# Mutating a minibinder against DsrE

The target is the bacterial sulfur reduction protein DsrE.

Target sequence: MNPQVLFIIEGDPRASAKPAEAVRIAAGVGTWKKTDISVYLRDAGVLALSEYADEFVDEDNYTRYFPIVGGFGRPIYVQKDAALLKEVGDSPLKFEEIDDAQLAVLCAQSKYVLRF

Starting binder: GMSLKEKLKKALKEEFGVSDKEFEEAYKEAEEAGGKEVIDLGPKRPYDIAQLIVIIFLASGGENPEELVKKMKKRIKGE

Folding the sequences together gives this model.
């Protein structure tokens, strides 16, 4: 069992490069197969799932790397009932909405939790 | 010879300019932290880079720190 690192992404992809960098780093680390990567999106970070990425800072990072993250055998986790989730459209990425109790379990299962 | 921790410190200094003080603080915090650290996606600050890379080093079992630092440089710098 590889140790798990959880990436929490809460920055707005339209205003900040942080979510794109987080996706790029998560993809890179996960493909090394020495650490299991999970991603959780909250607040404005849920917009990273959007099919409408033209407005995002470093938008090519999402098209290049987020599918890699989606292929690690775990869903991308999303804040349940996030206000901006309605703006995501028909995302090409499989995701699972989780509540705070489920997030707490995910955090407890992770050796490290990183926030972006 | 040189321990894996010392090899990591040397590689971080060489590739990112991380001082000995910044490395020791980042390493201590990573060992003590429960993963609540915020990584500034835009920093060119060596300390923030050190924290991220030390966390991945500790999470991944700590083999070959020089290779890890070079691989992380590509992802952090977009190379």
């Amino acid at each position: 069992m590889n140790p798990q690192v959880l990436f929490i992404i809460e920055g707005d992809p339209r205003a900040s490069a942080k979510p794109a960098e987080a996706v790029r780093i998560a993809a890179g680390v996960g493909t090394w197969k020495k650490t299991d990567i999970s991603v959780y999106l909250r607040d404005a970070g849920v917009l990273a799932l959007s099919e409408y990425a033209d407005e995002f800072v470093d938008e090519d990072n999402y098209t290049r790397y987020f599918p890699i993250v989606g292929g690690f055998g775990r869903p991308i986790y999303v804040q349940k009932d996030a206000a901006l989730l309605k703006e995501v459209g028909d995302s090409p990425l499989k995701f699972e909405e989780i509540d705070d109790a489920q997030l707490a379990v995910l955090c407890a299962q992770s050796k490290y939790v990183l926030r972006f | 010879g040189m321990s894996l921790k010392e090899k990591l410190k040397k590689a971080l200094k060489e590739e990112f300019g991380v001082s000995d003080k910044e490395f020791e603080e980042a390493y201590k915090e990573a060992e003590e932290a429960g993963g609540k650290e915020v990584i500034d996606l835009g920093p060119k600050r060596p300390y923030d880079i050190a924290q991220l890379i030390v966390i991945i080093f500790l999470a991944s079992g700590g083999e070959n720190p020089e290779e890890l630092v070079k691989k992380m440089k590509k992802r952090i710098k977009g190379e």

All structures and effects on binding here are computed predictions, not measurements.

## Arg75Ala

Q: True or false: compared with the starting binder, Arg75Ala changes predicted binding very little.

A: False; it improves, and the mutation is kept. In the binder's fourth helix, arginine lies against target Arg24, Ile25 and Gly28. Alanine retains the Ile25 contact and the backbone hydrogen bond to Arg24, which now also bonds to the backbone of binder Ile76. Removing a long, positive side chain beside a target arginine may let the helix settle.

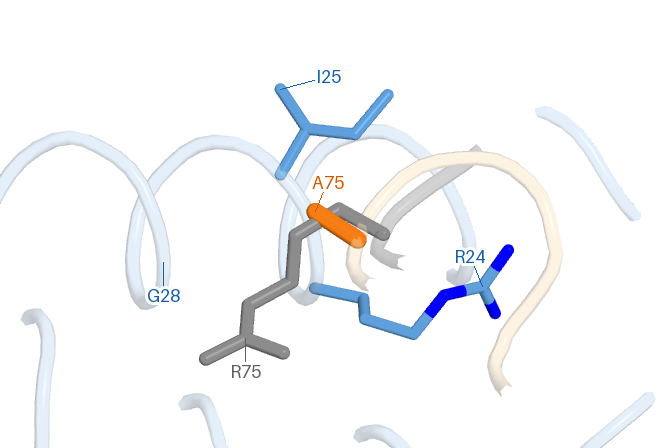
Arg75Ala near target Arg24, Ile25 and Gly28, with the old side chain gray, the new one orange and target residues blue. In every panel, a dashed line is a polar contact in that particular model; the description keeps to bonds found in a majority of the models.

## Val38Met and Gly42Ile

Q: Is the Val38Met, Gly42Ile mutant's predicted binding stronger or weaker than the running best's?

A: Weaker. In the binder's loop, methionine adds a contact with target Ile8 and isoleucine rests against target Lys18, but binder Ala75 loses target Ile25. New contacts may carry a cost elsewhere, though neither mutation can be blamed alone.

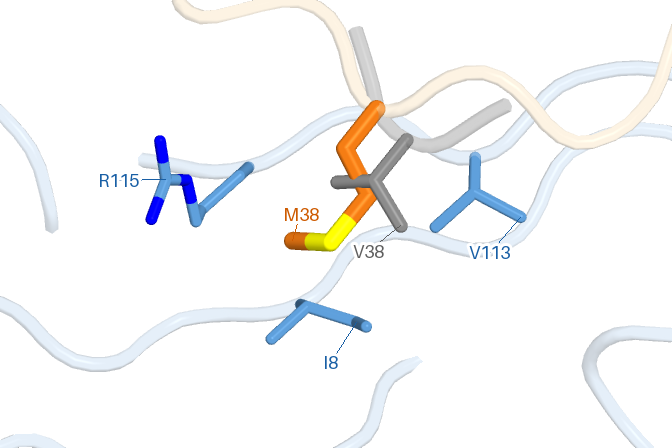
Val38Met beside target Ile8, Val113 and Arg115.

## Leu52Lys

Q: Is Leu52Lys expected to hold the target more firmly than the running best?

A: No, far less firmly. Leucine in the binder's third helix touches target Ile25; with lysine, the binder cannot be placed reliably. Burying a charge against that hydrophobic surface is probably costly.

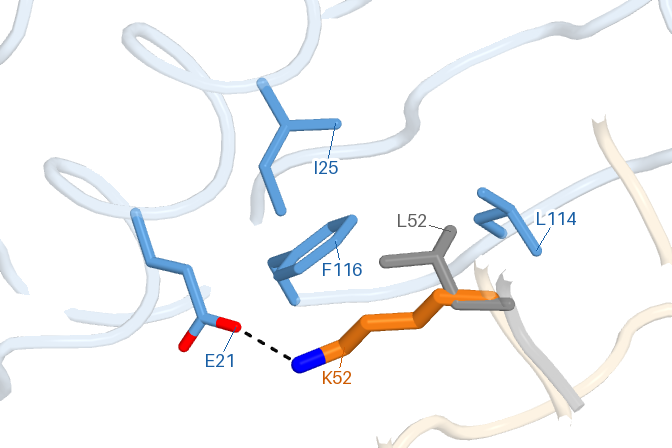
Leu52Lys with target Glu21, Ile25, Leu114 and Phe116.

## Met72Asp

Q: Would Met72Asp strengthen the binder's modelled grip?

A: No, it weakens it. Methionine in the fourth helix lies on target Val29, which the short, charged aspartate only grazes. Binder Ser60 also loses target Trp32 and Lys34, and binder Glu67 loses its hydrogen bond to Trp32, suggesting that the methionine steadies its surroundings.

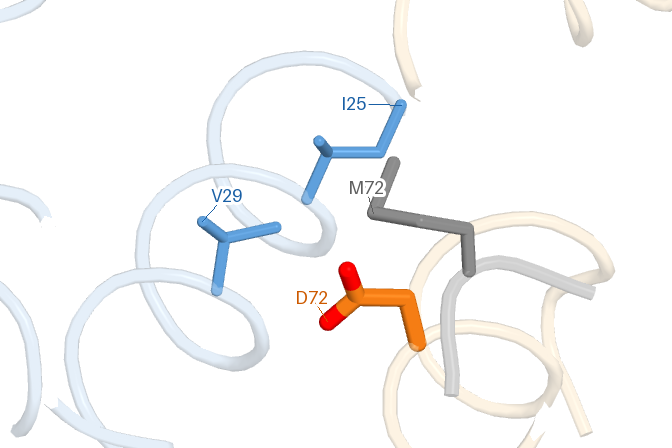
Met72Asp near target Ile25 and Val29.

## Glu37Arg

Q: Would Glu37Arg disrupt binding?

A: Yes, predicted binding suffers. Either side chain at this loop position merely brushes target Val113, so the contacts do not explain the cost of reversing the charge.

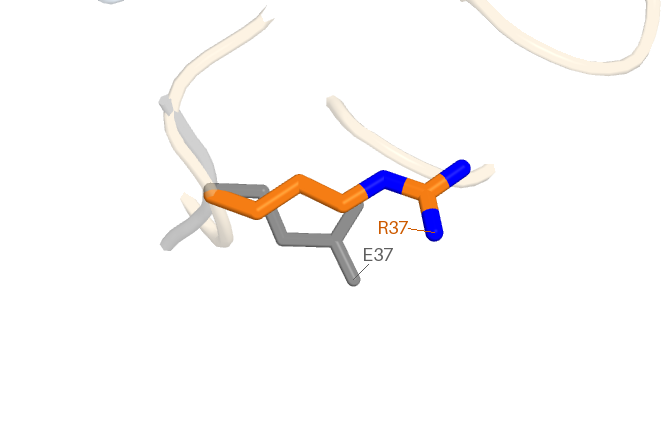
Glu37Arg, with no target residue close enough to draw.

## Lys44Asn and Ala59Gln

Q: If you try Lys44Asn with Ala59Gln, what outcome do you anticipate?

A: A steep predicted decline, with no dependable bound structure. The loop lysine forms a salt bridge with target Glu21, albeit near the like-charged Arg24, and the third-helix alanine sits against target Tyr112. Lost charge pairing, crowding by glutamine, or both could be responsible.

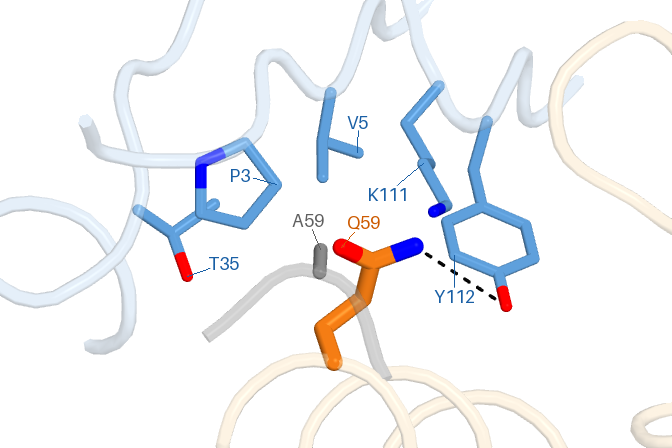
Ala59Gln among target Pro3, Val5, Thr35, Lys111 and Tyr112.

## Ile39Val

Q: True or false: compared with the running best, Ile39Val changes predicted binding very little.

A: False; it deteriorates. This loop residue keeps its backbone hydrogen bonds with target Val113 and Arg115 but loses its packing against Tyr112 and Leu114. Valine, one carbon smaller, apparently cannot reach them.

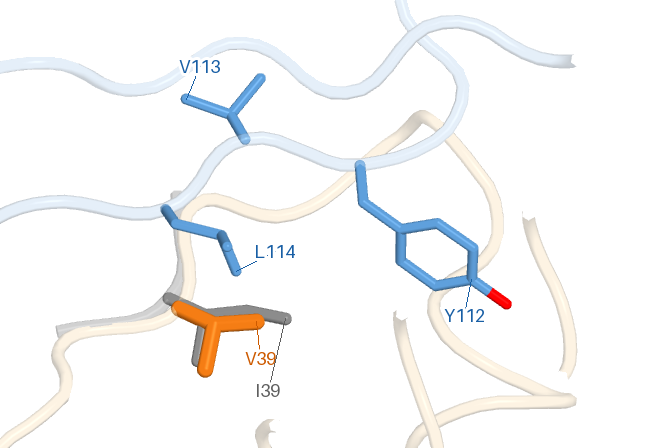
Ile39Val beside target Tyr112, Val113 and Leu114.

## Val38Thr and Ala59Leu

Q: Pick the word for the Val38Thr, Ala59Leu mutant's computed binding: stronger or weaker?

A: Much weaker, and the binder's placement becomes uncertain. Threonine puts a hydroxyl where valine meets target Val113 and Arg115, while leucine adds bulk where alanine meets target Tyr112. Both mutants enlarging Ala59 fare badly, hinting at a tight space, but neither isolates that change.

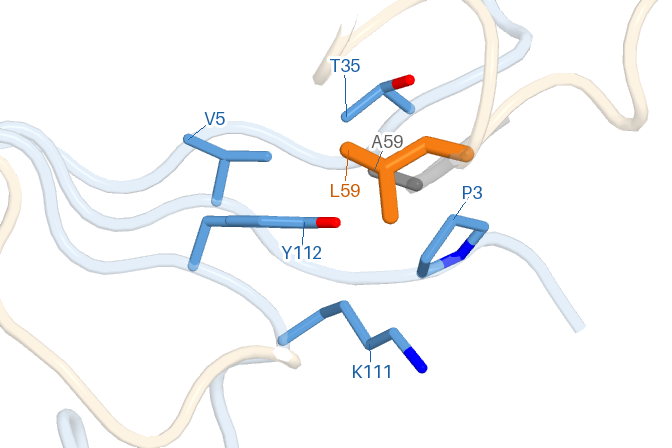
Ala59Leu among target Pro3, Val5, Thr35, Lys111 and Tyr112.

## Asp40Leu and Met72Glu

Q: I wonder: do Asp40Leu and Met72Glu leave the target bound more firmly?

A: No, far less firmly in the prediction, which yields no trustworthy complex. Leucine cannot replace the loop aspartate's salt bridge to target Arg115, and glutamate puts a charge where methionine meets hydrophobic target Val29. Either could hurt.

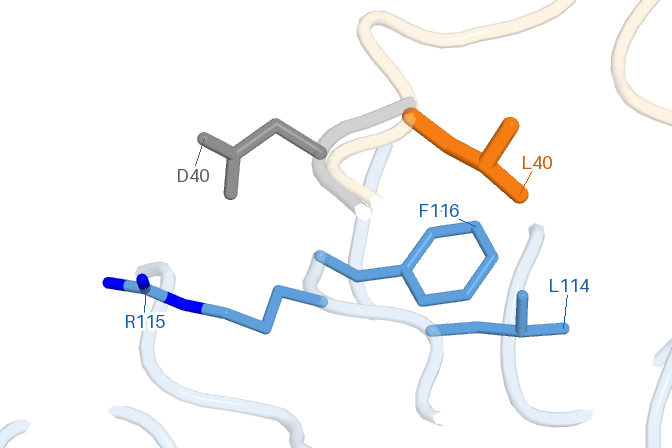
Asp40Leu near target Leu114, Arg115 and Phe116.

## Leu41Ile

Q: Would Leu41Ile strengthen how the binder grips the target?

A: Yes, predicted binding strengthens, and this becomes the running best. Both isomers contact target Leu114 and Phe116 and pair backbones with Arg115, while a backbone hydrogen bond to target Lys18 is absent from this mutant's model. The contacts do not explain the gain; perhaps branching nearer the backbone favors an extended loop.

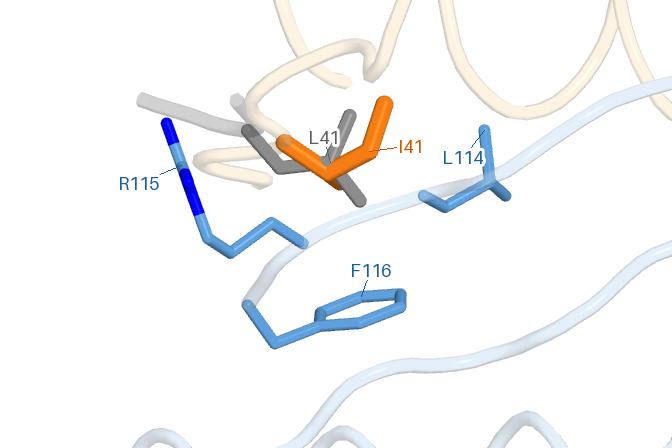
Leu41Ile beside target Leu114, Arg115 and Phe116.

## Pro43Leu

Q: Would Pro43Leu disrupt binding?

A: No, it enhances predicted binding and is carried forward. The loop proline makes no lasting contact, whereas leucine reaches Glu21 and Ile25 on a target helix. Covering more nonpolar surface probably helps.

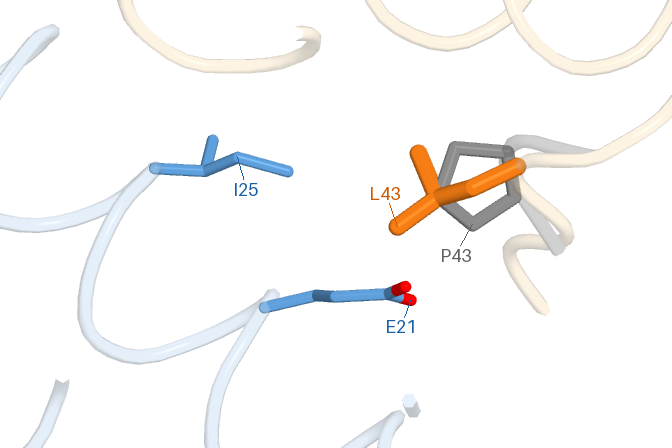
Pro43Leu with target Glu21 and Ile25.

## Ile55Thr

Q: What would you anticipate from Ile55Thr?

A: A decline in modelled binding. This third-helix position still touches target Tyr112 and Leu114, and binder Leu43 even gains target Phe116. A smaller, polar side chain likely suits this hydrophobic patch less well, despite having the same neighbors.

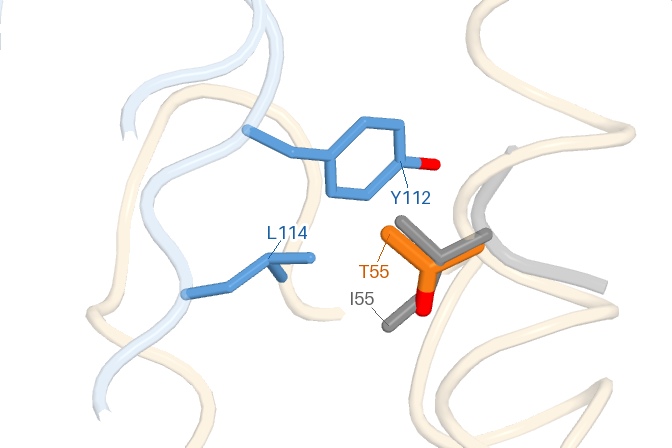
Ile55Thr against target Tyr112 and Leu114.

## Val38Ile

Q: True or false: Val38Ile changes predicted binding very little.

A: True, so the running best stands. Both side chains rest on target Val113 and Arg115, and the extra carbon finds no new partner.

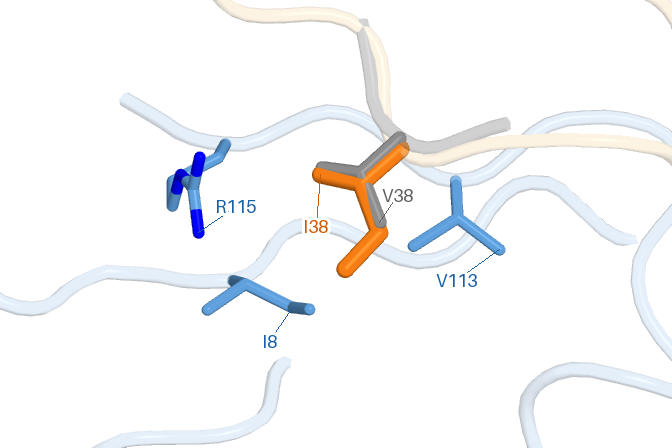
Val38Ile near target Ile8, Val113 and Arg115.

## Val38Glu and Gly62Glu

Q: Stronger or weaker: which describes the Val38Glu, Gly62Glu mutant's predicted binding?

A: Stronger, and both mutations are kept. Binder Glu38 retains target Val113, adds Ile8 and forms salt bridges with Arg42 and Arg115. In another binder loop, Glu62 pairs with target Lys34, where glycine has no regular partner. Target Trp32 gains binder Met72 but loses Ser60 and Glu67. Complementary charge plausibly drives the gain, though each mutation's share is unknown.

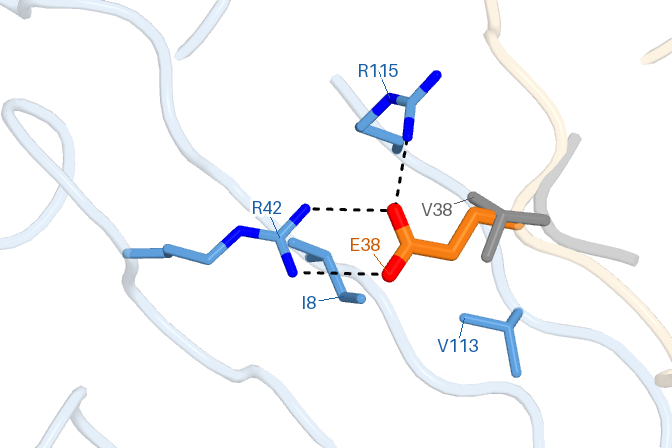
Val38Glu with target Ile8, Arg42, Val113 and Arg115.

## Ile39Leu and Glu62Gln

Q: Do you think Ile39Leu with Glu62Gln holds the target more firmly than the running best?

A: No, the computed hold is less firm. Leucine keeps the backbone bonds and target Leu114 but loses Tyr112. Neutral glutamine gives up target Lys34, which pairs with binder Glu63 instead. That substitute bridge makes the lost packing a plausible cause, but the mutations are not separated.

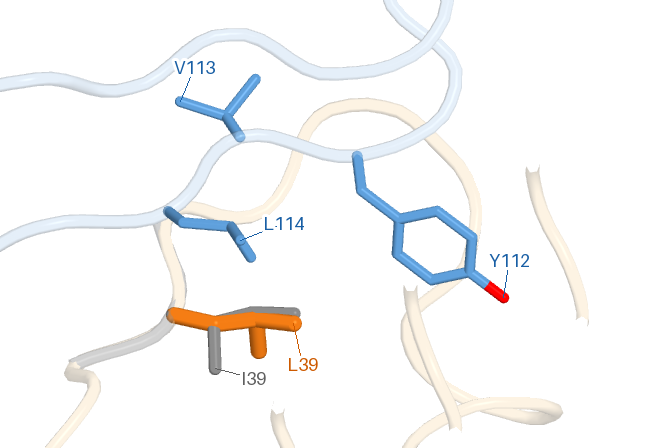
Ile39Leu beside target Tyr112, Val113 and Leu114.

## Glu38Gln and Ile41His

Q: Would Glu38Gln with Ile41His tighten the grip?

A: No, the predicted grip weakens greatly. Glutamine touches and hydrogen-bonds to target Arg115 but loses the salt bridges and the packing with Ile8 and Val113. Histidine keeps none of isoleucine's contacts with target Lys18, Leu114, Arg115 and Phe116, and binder Ala75 leaves target Ile25. Together, the mutations seem to unseat the loop.

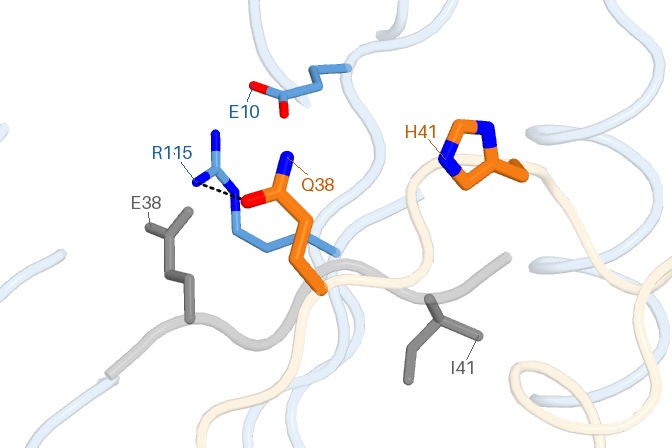
Glu38Gln and Ile41His near target Glu10 and Arg115, with the old binder laid onto the new pose.

## Ile41Gln

Q: Would Ile41Gln disturb binding?

A: Yes, it is predicted to weaken. Backbone hydrogen bonds to target Lys18 and Arg115 survive, as does the Phe116 contact, but Leu114 is lost. A polar amide seems a poor substitute for branched hydrocarbon here.

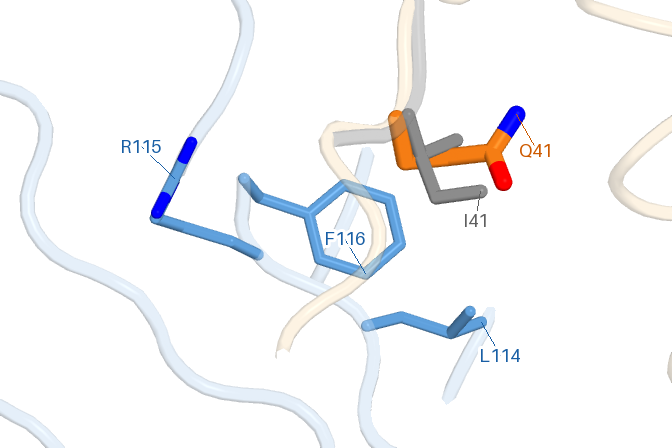
Ile41Gln with target Leu114, Arg115 and Phe116.

## Ile39Tyr

Q: If you try Ile39Tyr, what do you expect?

A: A large decline in predicted binding. Tyrosine preserves the backbone bonds and the contacts with target Tyr112 and Leu114, while binder Glu38 loses target Ile8. So small a change hardly explains the drop; the bulky ring may strain the loop's fit.

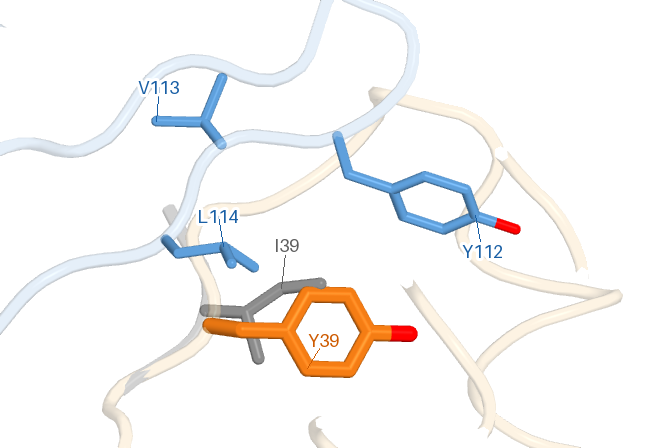
Ile39Tyr beside target Tyr112, Val113 and Leu114.

## What DsrE wants from a binder

The overall best design carries Val38Glu, Leu41Ile, Pro43Leu, Gly62Glu and Arg75Ala. It has a confidently modelled interface and is predicted to bind far better than the start.

Final sequence: GMSLKEKLKKALKEEFGVSDKEFEEAYKEAEEAGGKEEIDIGLKRPYDIAQLIVIIFLASGEENPEELVKKMKKAIKGE

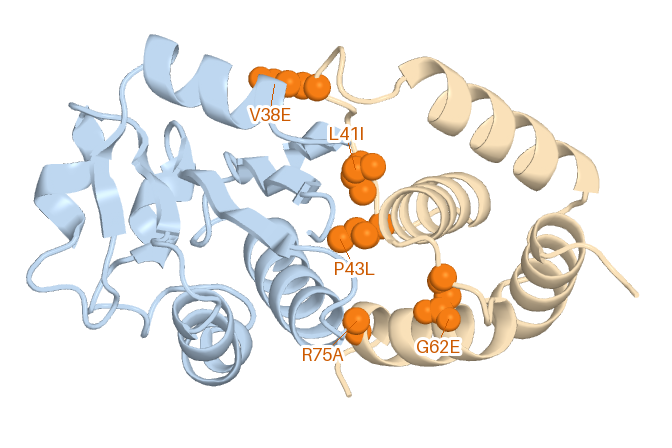
The final complex, with the target pale blue, the binder pale orange and side chains that differ from the start as orange spheres.

The predictions favor a binder loop that pairs its backbone with the target strand at Val113 and Arg115, with isoleucines at binder positions 39 and 41 covering target Tyr112, Leu114 and Phe116. They also favor hydrophobic binder side chains nearby: Leu43 and Leu52 on target Ile25, Ile55 on target Tyr112 and Leu114, and Met72 on target Val29. Alanine suits binder position 75 and probably 59. Acidic residues at binder positions 38, 40 and 62 complement target Arg42, Arg115 and Lys34, although that evidence comes from paired mutations.

The predictions argue against charge at binder positions 52 and 72, polar side chains at 41 and 55, arginine at 37, and either shrinking or enlarging the isoleucine at 39.